The target is a STAS/SEC14 domain-containing protein from an unclassified Haloarcula.

Target sequence: MSATESVQNWDVRIEDNTVVVELPENIKFDQQTGEKINQQFFVATGQTHVESVLTLLRVEEPLSSGLFEEVKRGANKAAVDGATRWAIYFQEKIKGMAFESNIEGLETKVFENEQRARDWVY

Starting nanobody, numbered sequentially along the chain: QVQLVESGGGLVQAGGSLRLSCAASGYTSGIEIMGWFRQAPGKEREGVAAMDLEEGFTLYADSVKGRFTISRDKGKNTVYLQMDSLKPEDTATYYCAADWLDFYDIWKKQWGQGTQVTVSS

In silico complex, binder last:
Amino acid sequence: MSATESVQNWDVRIEDNTVVVELPENIKFDQQTGEKINQQFFVATGQTHVESVLTLLRVEEPLSSGLFEEVKRGANKAAVDGATRWAIYFQEKIKGMAFESNIEGLETKVFENEQRARDWVY
Amino acid sequence: QVQLVESGGGLVQAGGSLRLSCAASGYTSGIEIMGWFRQAPGKEREGVAAMDLEEGFTLYADSVKGRFTISRDKGKNTVYLQMDSLKPEDTATYYCAADWLDFYDIWKKQWGQGTQVTVSS
């Protein structure tokens, strides 16, 4: 682990056919951060073989309404790129449900258990 | 309408290098992402490398990481794929793609016609 944790502490990656978005507890999860995540997310879902998305939503701060516009944009891009499922692992149910409510065009489920979320999209 | 023209494909021996180019023309001001995909006969098309044109973020398939490099011309909608240490399994038709948001905030994607890369052992 490097000292560059302060540069970017969230992650967008592809595992098999799933785009994984990992959002840590200490993220400042506002609209600007959502836009930066989407820039990487749009690139990731555009790579073929993406069938699903997994969001690891560990965020401690409240989710802003401006962020949800970015969630809607992400959902539209993922659907256009061919993804059919979006799993959301949450630590706080309210945030998971709020996140899920902004995703259209995909089958979406929220999970309290990370492994069950992974099992559903892999 | 956006049009994409790939060039630079060809036949090369294993271990060799090629550089692909993709030039976008037409109404290109809104392009946000450009990238490279490939498809071998009998296989699904797969993403190879892609780049966000605003901030320059790049992403690579695991199979090409460290061997392929996507880059762009600053101020032009042209991207390149430098392919080094080529292997026979890299043999495929390589396609350029561009993504943008339309007037209705709906994502659109345009494909190029493809360029053949053949790597002999």

All structures and binding effects here, however plausible, are computed rather than measured.

## Variant 1

Problem: What happens when the binder changes D to R at position 52 and L to M at position 59?

Solution: The variant ranks about level with the starting design, which remains the reference. In CDR2, R52 keeps target Q39 and adds V43, while M59 keeps target I14 and A44 but loses V43 and Q47. Gains and losses may cancel.

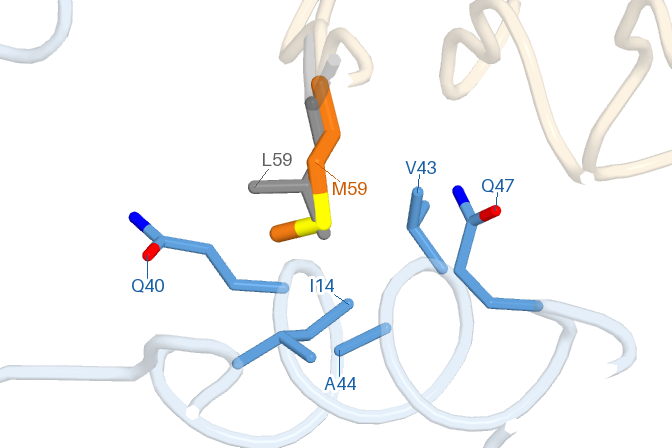
L to M at position 59 near target I14, V43, A44 and Q47, with the old side chain gray, the new orange and target residues blue. These views use one predicted model apiece and draw its polar contacts as dashes; the discussion ignores those that don't recur across predictions.

## Variant 2

Problem: What follows from E to D at position 54 and D to N at position 105?

Solution: Binding is predicted to strengthen, and both mutations enter the reference. The shorter D54 hydrogen-bonds to target Q39, which E54 only grazed. N105, in CDR3, stays peripheral, brushing target N76. The new bond may help, but neither mutation is tested alone.

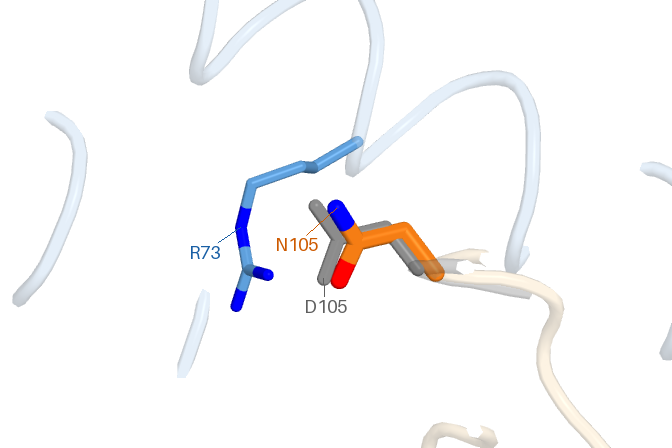
D to N at position 105, with target R73.

## Variant 3

Problem: How does the binder fare with I to V at position 33 and K to Y at position 109?

Solution: It ranks far lower, and the model cannot place it reliably. I33, in CDR1, rested against target F42 and V43; K109 only skimmed target G46 and D81. Lost hydrophobic contact or an awkward new ring could be responsible.

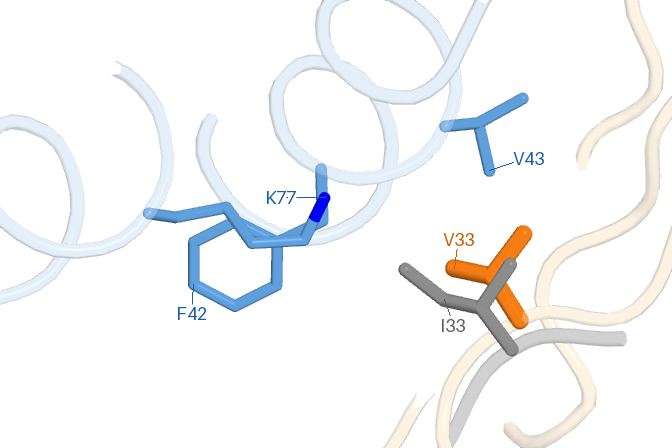
I to V at position 33, with target F42, V43 and K77.

## Variant 4

Problem: What comes of L to I at position 59 and W to H at position 107?

Solution: By the model, binding becomes much less likely, with no dependable pose. L59 touched target V43 and A44, and W107 covered target F42, N76, K77 and V80. Smaller, more polar histidine may suit that patch poorly, though I59 could also contribute.

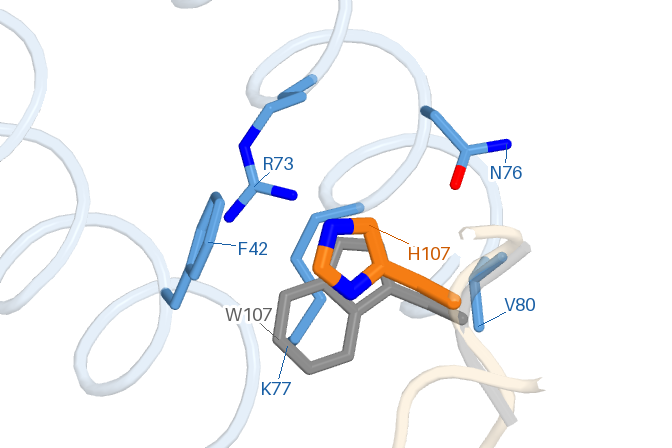
W to H at position 107, with target F42, N76, K77 and V80.

## Variant 5

Problem: Consider D to G at position 52, F to L at position 57 and L to S at position 101. What results?

Solution: The ranking falls sharply, and the binding geometry is uncertain. F57 lay against target Q40 and V43, whereas D52 and L101 had only marginal contacts. Losing the ring is one plausible cause among three.

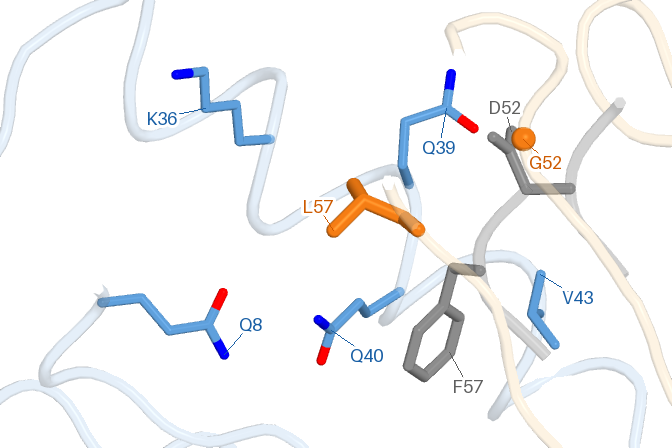
F to L at position 57 and D to G at position 52, with target Q39, Q40 and V43.

## Variant 6

Problem: What about F to Y at position 57 and L to V at position 101?

Solution: Predicted binding is essentially unchanged, so the reference stays. Tyrosine preserves the ring and its contacts with target Q40 and V43. V101 gives up only a faint touch on target R73.

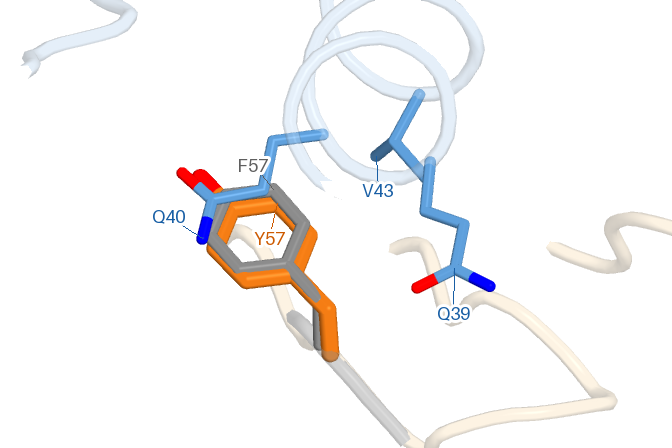
F to Y at position 57, with target Q39, Q40 and V43.

## Variant 7

Problem: What is the effect of I to T at position 33, D to S at position 52 and W to F at position 107?

Solution: This variant ranks higher and becomes the reference. T33 retains target F42 and V43, and the small S52 settles against target Q39. F107 keeps tryptophan's contacts and adds a backbone hydrogen bond to target N76. Smaller side chains may fit more snugly, but the credit cannot be divided.

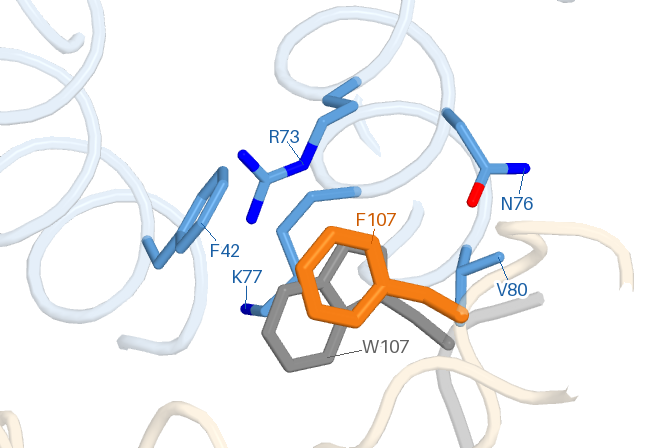
W to F at position 107, with target F42, N76, K77 and V80.

## Variant 8

Problem: What happens with T to R at position 33, E to F at position 55 and L to F at position 101?

Solution: Binding is predicted to weaken greatly, although each new residue gains contacts. R33 hydrogen-bonds to target Q39, F55 reaches target K36, and F101 meets target F42, R73 and K77. The added bulk may explain why the binder shifts and its D99 stops nestling against target K77.

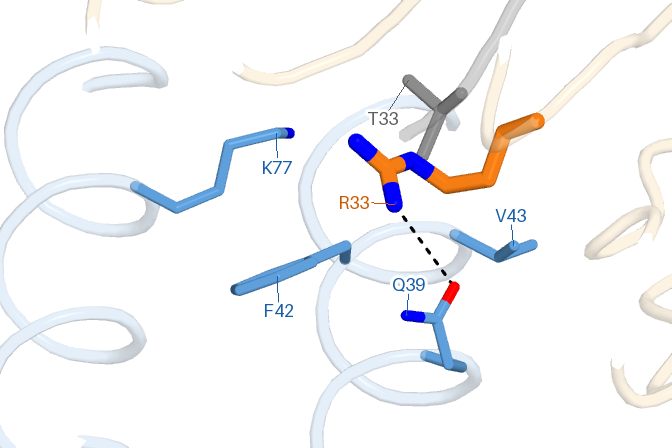
T to R at position 33, with target Q39, F42 and V43.

## Variant 9

Problem: How do S to R at position 52 and F to W at position 107 fare?

Solution: The variant ranks much lower and has no trustworthy pose. S52 adjoined target Q39, and F107 the patch around target F42. R52 and W107 coexisted in variant 1, so size alone is no explanation; the surrounding residues probably matter.

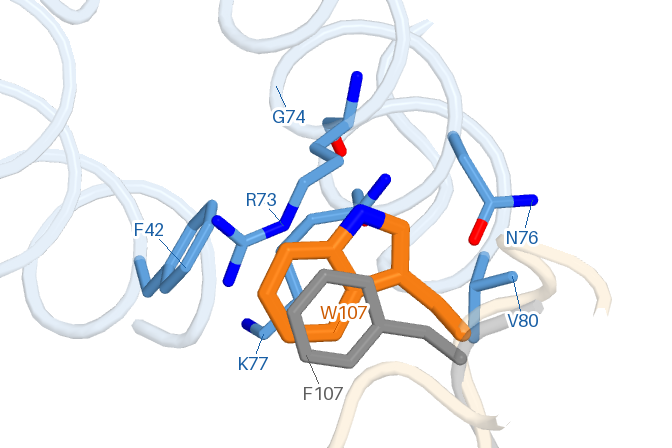
F to W at position 107, laid onto the earlier design's pose, with target F42, N76 and K77.

## Variant 10

Problem: What follows from D to Q at position 54 and D to Y at position 99?

Solution: The model finds binding far less likely and settles on no clear arrangement. D54 touched target Q39. D99, in CDR3, formed a salt bridge with target K77, which uncharged tyrosine cannot replace, a plausible cause.

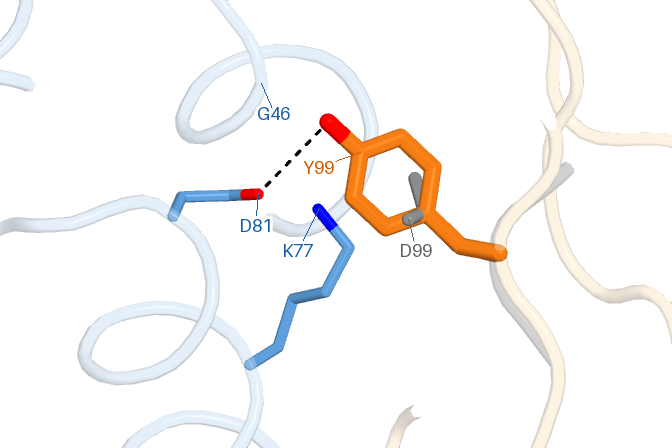
D to Y at position 99, with target K77 and D81.

## Variant 11

Problem: What comes of E to D at position 55 and D to N at position 99?

Solution: Predicted binding weakens markedly. D55 still touches target Q39, and N99 target K77, but the salt bridge disappears, as does binder F37's contact with target T48. Since asparagine roughly preserves shape, the charge probably matters, outweighing any repulsion from nearby target D81.

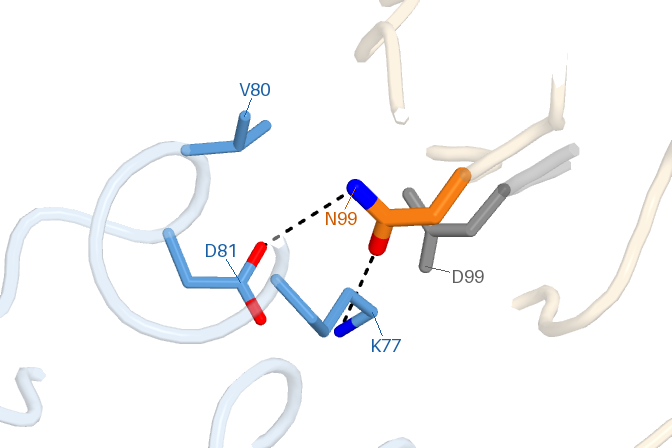
D to N at position 99, with target K77, V80 and D81.

## Variant 12

Problem: Take S to H at position 52, F to V at position 57 and D to Y at position 99. What results?

Solution: It ranks far below the reference, without a reliable placement. The binder gives up both the ring against target Q40 and V43 and the charge facing target K77. Either loss could matter, as could histidine beside target Q39.

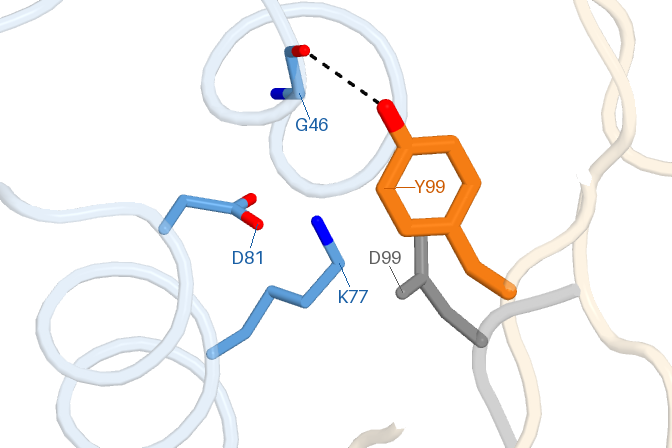
D to Y at position 99, with target K77 and D81.

## Variant 13

Problem: What about D to E at position 54, F to Y at position 103 and I to L at position 106?

Solution: By the model, binding is more likely, and all three mutations carry forward. The restored E54 only grazes target Q39, Y103 makes no lasting contact, and L106 brushes target N76 as isoleucine did. These contacts do not explain the gain.

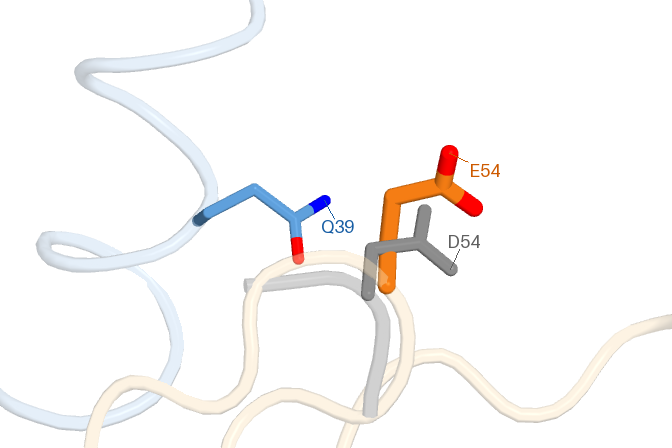
D to E at position 54, with target Q39.

## Variant 14

Problem: What is the effect of E to K at position 32 and F to Y at position 57?

Solution: The variant ranks higher and takes over as the reference. K32 loses glutamate's hydrogen bond to target Q39 and most contact with target F42, while binder E54 now bonds to Q39. Y57 retains target Q40 and V43. Variant 6, also carrying Y57, was neutral, hinting at K32 without isolating it.

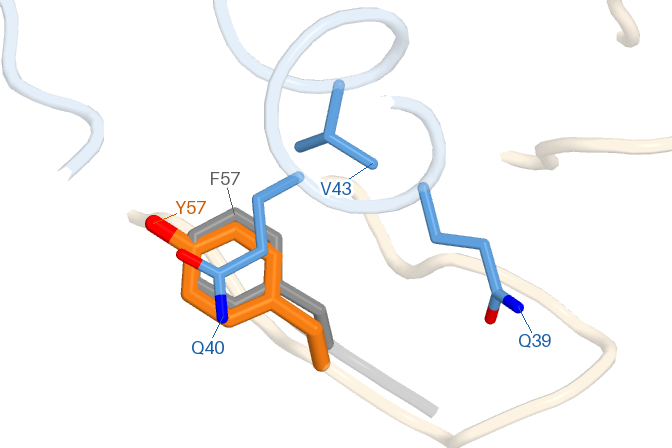
F to Y at position 57, with target Q39, Q40 and V43.

## Variant 15

Problem: How does the binder fare with Y to I at position 57 and L to I at position 59?

Solution: A large weakening of binding is predicted. I59 keeps target V43 and Q47, but I57 trades target V43 for Q39, and binder T33 also loses V43. A flat ring may cover this helical surface better than a branched chain.

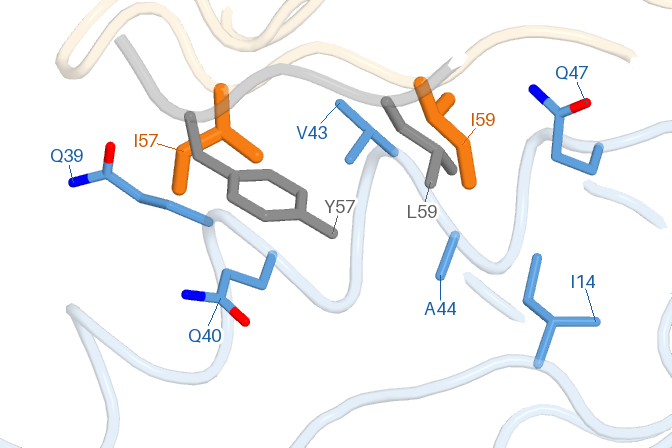
Y to I at position 57 and L to I at position 59, with target Q39, Q40, V43 and Q47.

## Variant 16

Problem: What happens with L to I at position 101 and F to L at position 107?

Solution: The ranking drops steeply. I101 still meets target R73, but L107 keeps only target K77, losing F42, R73 and the backbone bond to N76. New contacts elsewhere apparently cannot make up for the missing ring.

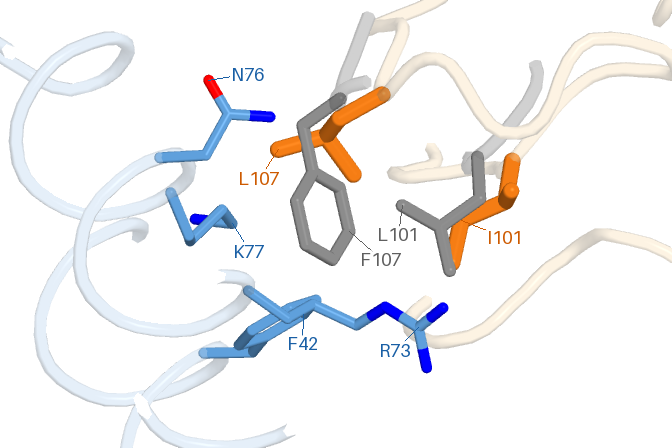
F to L at position 107 and L to I at position 101, with target F42, R73, N76 and K77.

## Variant 17

Problem: What follows from T to I at position 33 and L to F at position 101?

Solution: The variant ranks lower, so the reference stands. I33 keeps threonine's contacts. F101 reaches target F42 as well as R73, while binder F107 loses F42, suggesting the rings compete. Binder K32 also approaches the like-charged target R73.

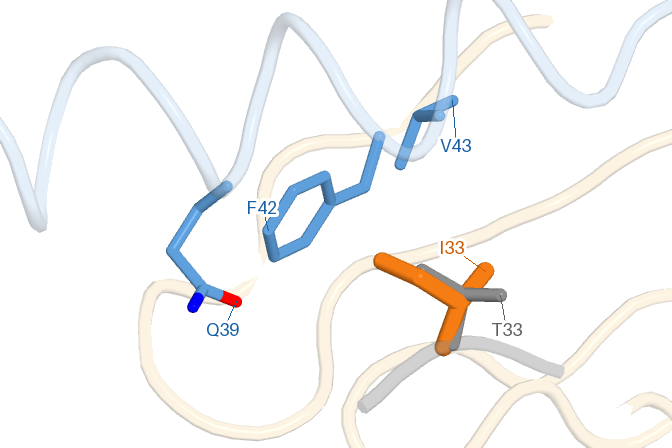
T to I at position 33, with target Q39, F42 and V43.

## What the target wants

The best design is variant 14, which ranks far above the start and has a confidently modelled interface.

Final sequence: QVQLVESGGGLVQAGGSLRLSCAASGYTSGIKTMGWFRQAPGKEREGVAAMSLEEGYTLYADSVKGRFTISRDKGKNTVYLQMDSLKPEDTATYYCAADWLDYYNLFKKQWGQGTQVTVSS

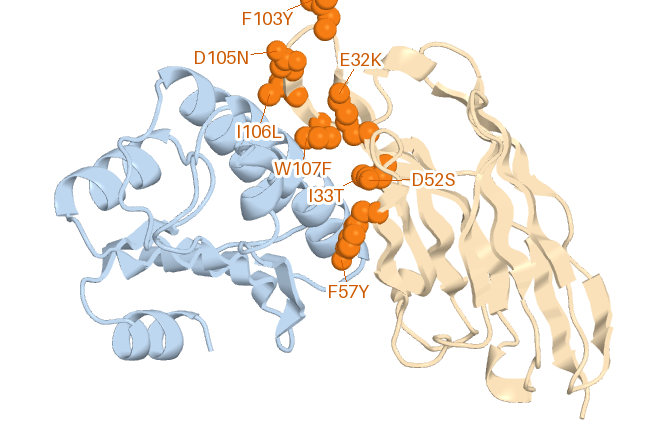
The final complex, with the target pale blue, the binder pale orange and side chains that differ from the start as orange spheres.

The predictions favor two aromatic anchors on the target's helices: binder Y or F at 57 against target Q40 and V43, and binder F107 against target F42, R73 and K77, with a backbone bond to N76. They also favor negatively charged D99 paired with target K77.

Around these, compact T33 meets target F42 and V43, binder L59 meets V43 and Q47, and binder L101 meets R73. The polar binder residues S52, E54 and E55 surround target Q39. The framework contributes too, with binder F37, R45 and V48 engaging target G46, Q47 and H49.

The predictions discourage removing either ring, neutralizing position 99, or adding bulk such as R33 or F101, even when it creates contacts. Because the mutations came in groups, these preferences remain inferences.